Mutating a minibinder against Yarrowia YALI0E09427p

The target was the Yarrowia protein YALI0E09427p, or possibly one domain of it: MTITDLHSLGEFEEAIKSEELTVIKFSTKTCIPCKMIAPVYEKYSKAYKGAKYYNCDSEELVEVASMVPVSSVPTFALYKNGEIVLIVSGNGADPRKLRSGIRKYAAKDETKKPRPVTNGIKKRRRPKKIT

The starting design was a minibinder of 74 residues: DDEREAIKEFLRRVFEYISYFARRLARRLSKKQRSIIDFFLELLDDLLDDDDIDEEDFEIMREILEILWKDLFR

The two are predicted to dock like this:
Amino acid sequence: MTITDLHSLGEFEEAIKSEELTVIKFSTKTCIPCKMIAPVYEKYSKAYKGAKYYNCDSEELVEVASMVPVSSVPTFALYKNGEIVLIVSGNGADPRKLRSGIRKYAAKDETKKPRPVTNGIKKRRRPKKIT
Amino acid sequence: DDEREAIKEFLRRVFEYISYFARRLARRLSKKQRSIIDFFLELLDDLLDDDDIDEEDFEIMREILEILWKDLFR
């Protein structure tokens, strides 16, 4: 699956209307974490084909960034039927939360029920921070 | 299958070495540099959590490491 660059508010509005999951990566040109996660995002776009994947430069499309809203980059916004279903944000935008969200909403388990409950005991050890 | 396990072990050792040396150098790194390294290590951990490690994963790891190398100190 290719990742499509958004160039206008109109393209954003059209993309989020889809009943299929729409994933939008918000980034800027100088954001090092954005560059690092880009190939991981590309991997997910190929692995989870039940969604459409977009890039949005939050400095070029300020109007779009304010609507989500985007307060930091990278931020991933997941939409279905014009409505946000998940935002993954912050300098430490957790790739596991992103992958889990994509799997949840792109998988063919679209039962129409939101899944607010975590089963989630973090079943694995996260890497320790360097501080 | 044995090859994939060996690759996973190699990547896990790379992860551990980078983490170890970054921790030893942490006081000489800026807060931004430490945050970038933490994020790098999270990405590697996510890649290693996949049961199916392949050449694409090596290419992703190489690309991310190149970004770290080129941009962390510049």

The site combined a hydrophobic patch (target Ile32, Pro33, Met36, Ile37, Pro39 and Val40), a loop (target Asn91 to Asp94) and a basic rim (target Lys43, Arg96 and Arg99). Binder helices 2 and 3 covered it, and the target's C-terminal tail lay alongside. All structures and changes in binding were computed, not measured. Each trial mutated the parent, meaning the best design up to that point. Residues belong to the binder unless labelled as the target's.

Trial 1. Valine in place of Leu43, with asparagine in place of Ile60, was predicted to impair binding severely. Leu43 on helix 2 had rested against target Met36, Ile37, Val40 and Pro95, and Ile60 on helix 3 against target Pro39 and Lys43. The mutant could not be placed reliably, perhaps because it had lost hydrophobic surface on both helices.

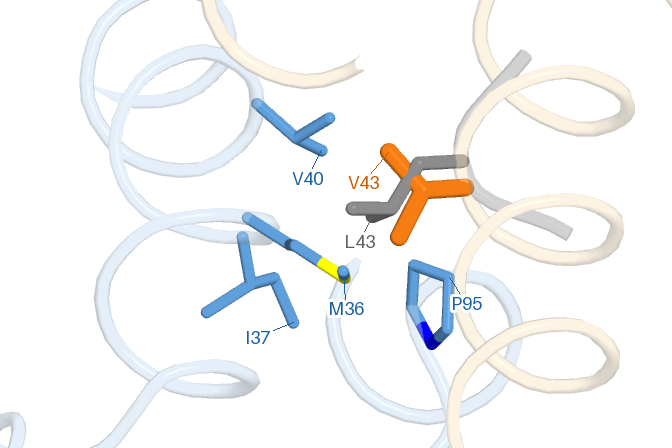
Valine in place of Leu43, with the old side chain gray, the new one orange, and target Met36, Ile37, Val40 and Pro95 blue. Each close-up shows one of several predicted models, with close polar atoms joined by dashes; some don't hold up in repeat predictions, and the text doesn't count them.

Trial 2. With tyrosine in place of Leu47 and glutamate in place of Asp71, computed binding went down sharply. Position 47 stayed marginal to the interface. On helix 3, Glu71 kept aspartate's charge but lost its salt bridge to target Lys35 and most of its contact with target Ile32. The binder moved, also separating Asp50 from target Lys43.

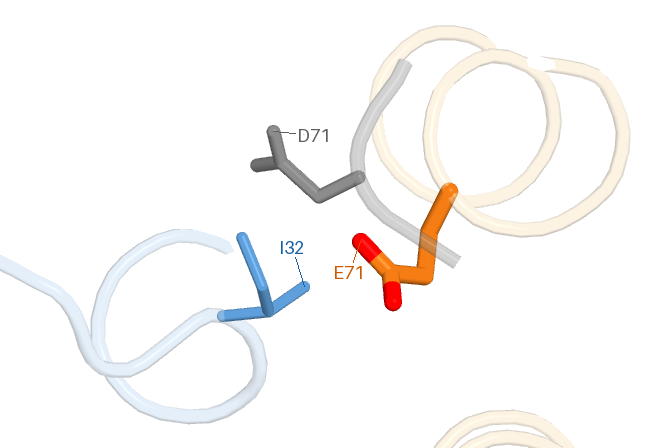
Glutamate in place of Asp71 near target Ile32, with the old binder superimposed on the new pose.

Trial 3. Tyrosine in place of Leu41, tryptophan in place of Leu43 and tyrosine in place of Asp46 were predicted to be highly deleterious together. These helix 2 residues had contacted the target's tail, hydrophobic patch and basic rim, respectively. No credible complex emerged, so crowding by the rings and loss of charge are only possible explanations.

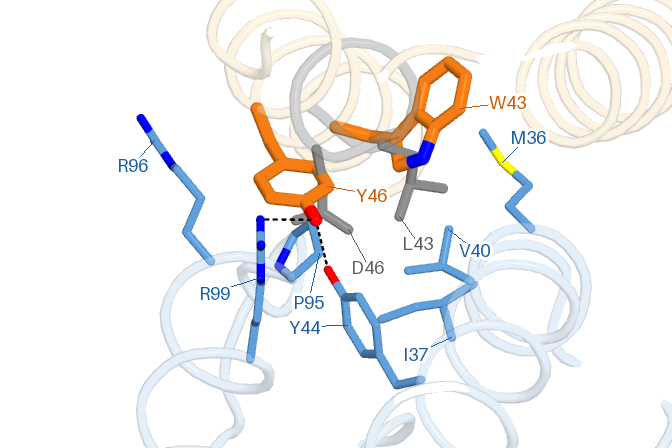
Tyrosine in place of Asp46 and tryptophan in place of Leu43, with target Met36, Tyr44, Pro95 and Arg99.

Trial 4. Glutamate in place of Asp38 and valine in place of Phe39 gave what was expected to be a weaker binder. Glu38 preserved the hydrogen bond to the backbone of target Ile130. Val39 still met target Pro33, Met36 and Gly92 but no longer reached target Ile37, suggesting that a ring filled this space better.

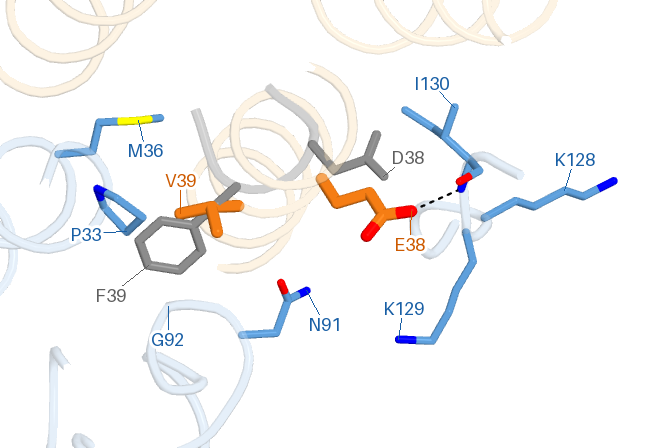
Valine in place of Phe39 and glutamate in place of Asp38, with target Pro33, Met36, Gly92 and Ile130.

Trial 5. Aspartate in place of Glu56 was predicted to impair binding. The shorter acid on helix 3 lost a glancing contact with target Lys46, and nearby Ile60 came away from target Pro39, which may have mattered more.

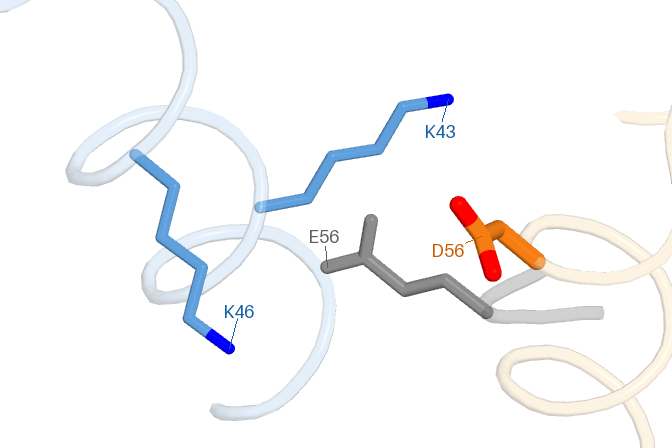
Aspartate in place of Glu56, with target Lys43 and Lys46.

Trial 6. Tyrosine in place of Lys8 was predicted to improve binding, and this design became the parent. Neither side chain on helix 1 consistently touched the target, so the contacts do not explain the gain.

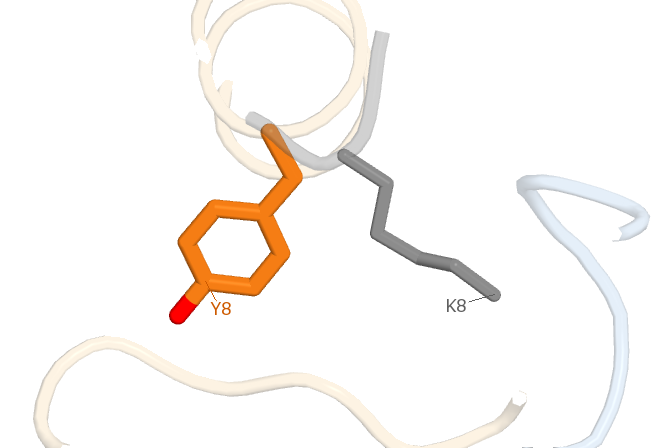
Tyrosine in place of Lys8, with the old binder superimposed on the new pose and no target residue near enough to draw.

Trial 7. With asparagine in place of Asp54 and threonine in place of Ile64, the design was predicted to bind far more weakly. Loop position 54 stayed off the target. Thr64 still met target Met36, but the binder shifted, parting Ile36 from target Ile32 and Glu63 from target Pro39. A small polar residue may be a poor partner for that methionine.

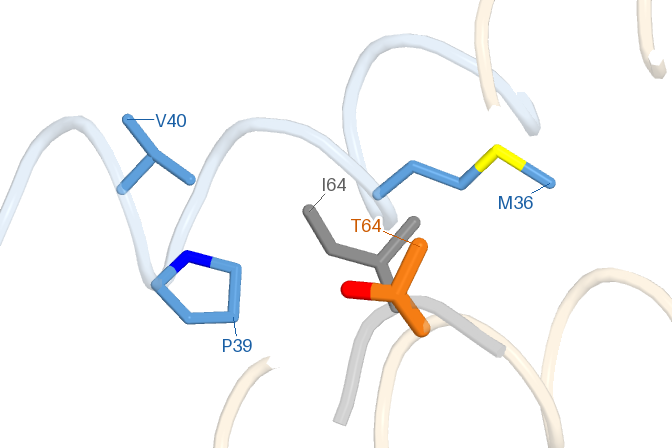
Threonine in place of Ile64, with target Met36, Pro39 and Val40.

Trial 8. Computed binding went down with phenylalanine in place of Leu68. Leucine had made no lasting contact from helix 3, whereas the ring reached target Met36 and the binder changed position. Accommodating the extra bulk may have cost more than the contact returned.

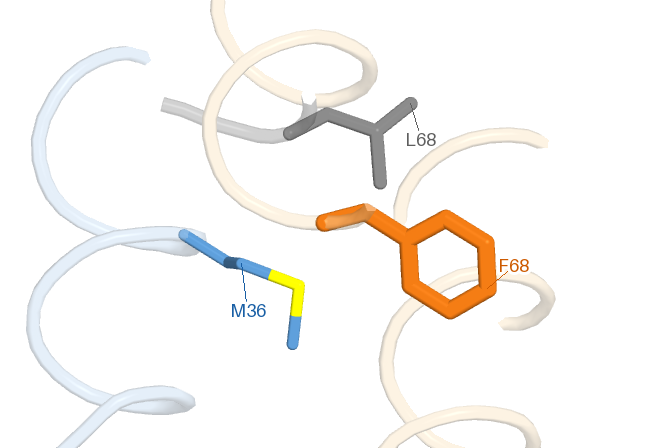
Phenylalanine in place of Leu68, with target Met36.

Trial 9. Methionine in place of Glu42, glutamate in place of Asp50 and asparagine in place of Asp54 were predicted to be beneficial, and all were carried forward. On helix 2, Glu42 had held a negative charge near target Asp94, while Met42 lay against target Asp94 and Pro95. Exchanging repulsion for packing is a plausible cause, though it was not tested alone. The two loop positions still made little or no contact. As the binder resettled, Glu9 reached target Lys128 and Phe39 left target Gly92.

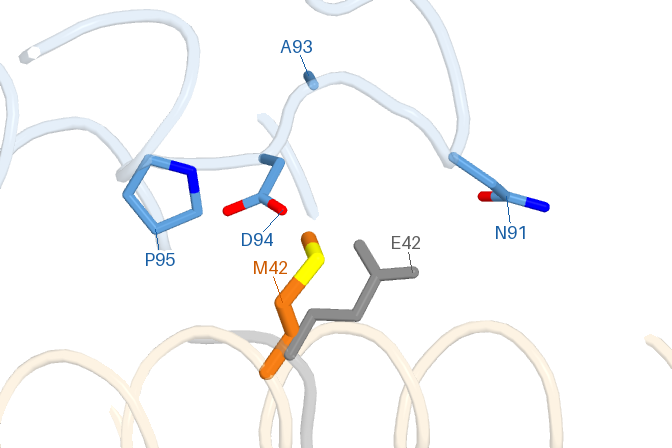
Methionine in place of Glu42, with target Asn91, Ala93, Asp94 and Pro95.

Trial 10. Glutamine in place of Glu9, tyrosine in place of Asp46 and glutamate in place of Asp57 were expected to make a much weaker binder. Gln9 lost touch with target Lys128, while Glu57 kept the salt bridge to target Lys43. Tyr46 retained a hydrogen bond to target Tyr44 but could not replace aspartate's salt bridges to target Arg96 and Arg99, probably the larger loss.

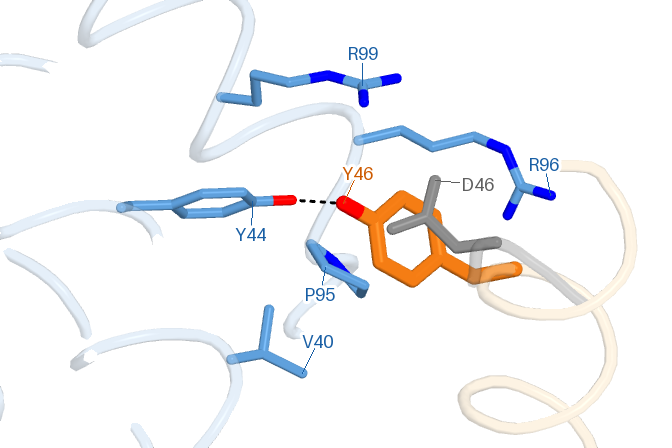
Tyrosine in place of Asp46, with target Tyr44, Pro95, Arg96 and Arg99.

Trial 11. Proline in place of Asp46, with glycine in place of Glu50, was predicted to be deleterious. Pro46 touched target Arg96 but gave up the hydrogen bond and salt bridges, and Gly50 lost a faint contact with target Lys43. Proline may also have strained helix 2.

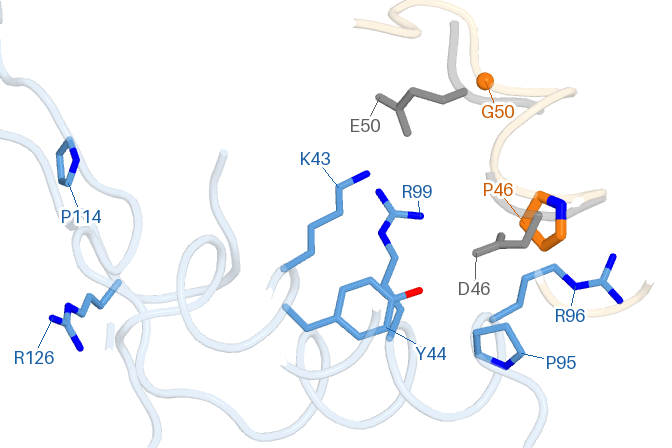
Proline in place of Asp46 and glycine in place of Glu50, with target Lys43, Tyr44, Arg96 and Arg99.

Trial 12. Phenylalanine in place of Ile53 sent computed binding down steeply. Neither loop residue held a contact with the target, yet the binder moved, drawing Glu9 off target Lys128 and Leu68 off target Met36. The contacts offer no direct explanation, although the ring might have disturbed the binder's own packing.

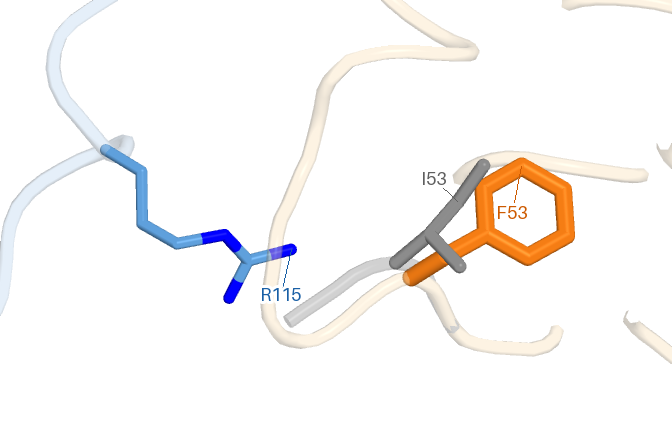
Phenylalanine in place of Ile53, with target Arg115.

Trial 13. Leucine in place of Met42, glycine in place of Asp45 and glutamate in place of Asp49 were predicted to impair binding greatly. Leu42 and Glu49 kept their predecessors' contacts, but Gly45 lost a salt bridge to target Arg96, and Phe39 and Leu68 slipped off target Met36. Glycine is the likeliest culprit, since it removed a charge and tends to loosen helices.

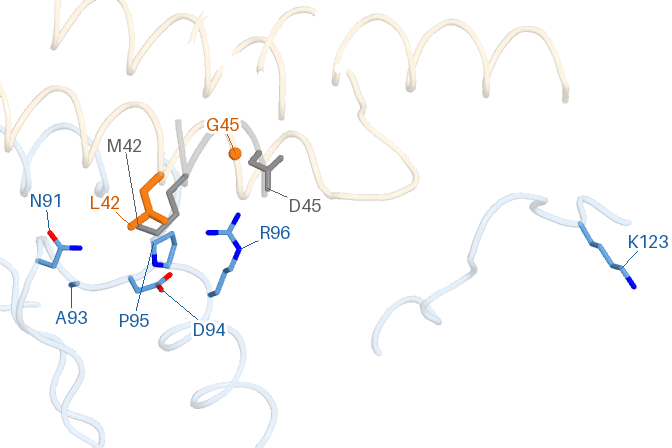
Leucine in place of Met42 and glycine in place of Asp45, with target Asp94, Pro95, Arg96 and Lys123.

Trial 14. A design with aspartate in place of Glu9, tyrosine in place of Phe40 and glutamate in place of Asp71 was predicted to bind much more weakly. It had no dependable placement on the target. Phe40 had lain against target Met36, where a hydroxyl might be unwelcome, but Glu71 had also accompanied the large loss in trial 2.

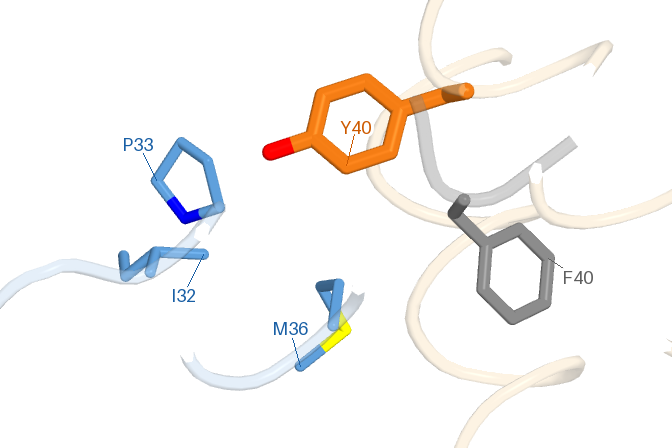
Tyrosine in place of Phe40, with target Ile32, Pro33 and Met36.

Trial 15. Tyrosine in place of Asp46, now with alanine in place of Asp57, was predicted to be strongly deleterious. Position 46 lost its salt bridges to target Arg96 and Arg99, and position 57 its bridge to target Lys43. Glu50 picked up target Lys43 and Arg99, apparently without compensating.

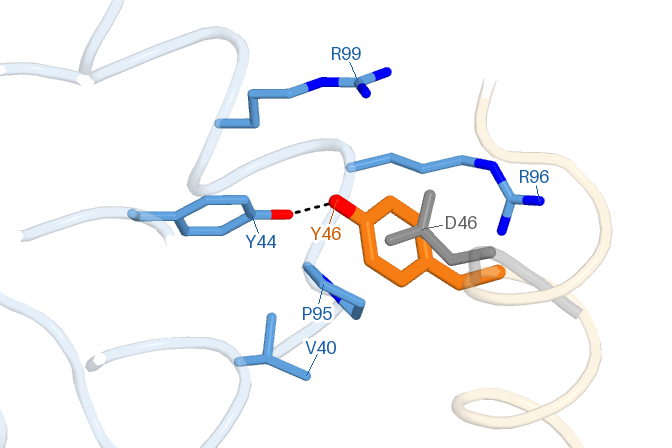
Tyrosine in place of Asp46, with target Val40, Tyr44, Arg96 and Arg99.

Trial 16. With tyrosine in place of Phe39 and valine in place of Ile60, the design was predicted to bind more tightly and became the parent. Tyr39 kept the ring's contacts with target Pro33, Met36 and Ile37 and added hydrogen bonds to the backbone of target Gly92 and Ala93. Val60 stayed on target Pro39 and traded target Lys43 for target Val40. In the adjusted pose, Tyr20 and Asp45 gained contacts with the target's tail. Anchoring the new hydroxyl probably helped, though neither mutation was tried alone.

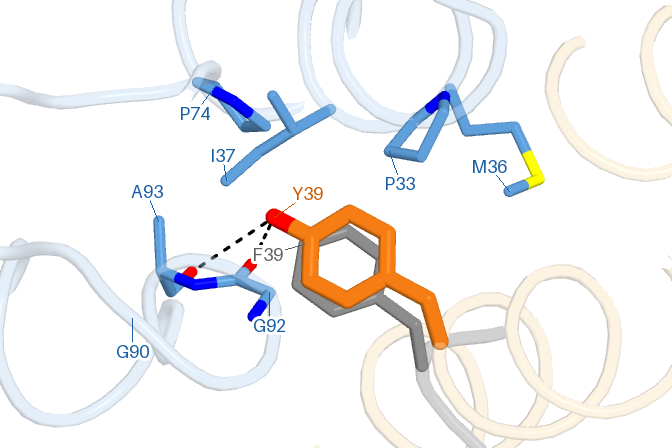
Tyrosine in place of Phe39, with target Pro33, Met36, Ile37, Gly92 and Ala93.

Trial 17. Arginine in place of Tyr17, tryptophan in place of Tyr20 and glutamine in place of Asp46 drove computed binding far down. Both helix 1 positions lost contact with target Ile130. Gln46 formed a hydrogen bond to target Tyr44 but lacked the salt bridges to target Arg96 and Arg99, again suggesting that polarity could not substitute for charge.

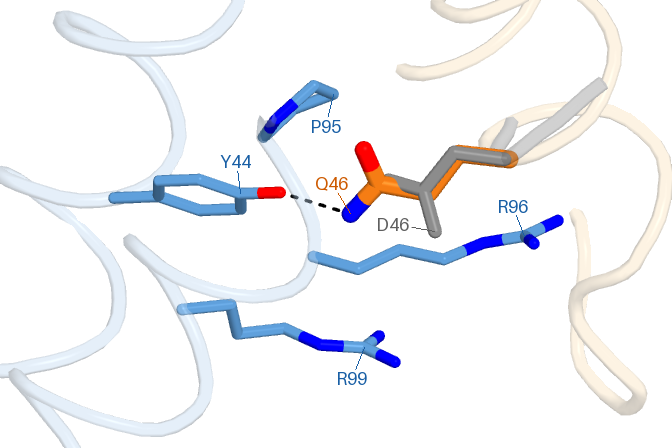
Glutamine in place of Asp46, with target Tyr44, Pro95, Arg96 and Arg99.

Trial 18. Isoleucine in place of Arg4 and aspartate in place of Tyr17 were expected to yield a weaker binder. Position 4 remained away from the target, while Asp17 lost the ring's contact with target Ile130, a hydrophobic residue unlikely to suit a small acid. Asp45 and Asp49 also lost salt bridges to the target's tail, although other polar contacts formed.

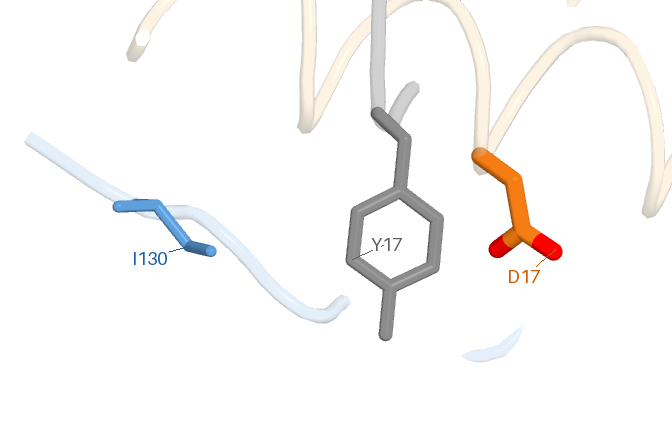
Aspartate in place of Tyr17, with target Ile130.

The best design came from trial 16 and was predicted to bind far more tightly than the start. It carried Tyr8, Tyr39, Met42, Glu50, Asn54 and Val60: DDEREAIYEFLRRVFEYISYFARRLARRLSKKQRSIIDYFLMLLDDLLDEDDINEEDFEVMREILEILWKDLFR

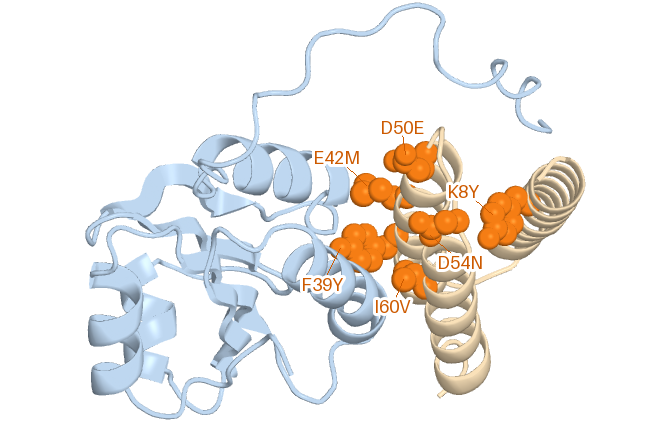
The final complex, with the target pale blue, the binder pale orange and side chains that differ from the start as orange spheres.

The predictions favor a hydrophobic face over target Met36 and its neighbours, built from binder Ile36, Phe40, Leu43, Val60, Ile64 and Ile67. Position 39 appears to need a ring, with tyrosine also able to bond to the target loop's backbone, and position 42 suits an uncharged side chain such as methionine beside target Asp94. Around this core, the predictions favor acids: Asp45, Asp46 and Asp49 toward the target's Arg96 and Arg99 region, Asp57 toward target Lys43, and Asp71 toward target Lys35. Tyr17 and Tyr20 supply packing for target Ile130.

The predictions argue against replacing Asp46, putting polar residues at 60 or 64, introducing glycine or proline into helix 2, and adding bulk at 53 or 68. The last warning rests on single mutations. The others come from combinations and are less certain for any one position.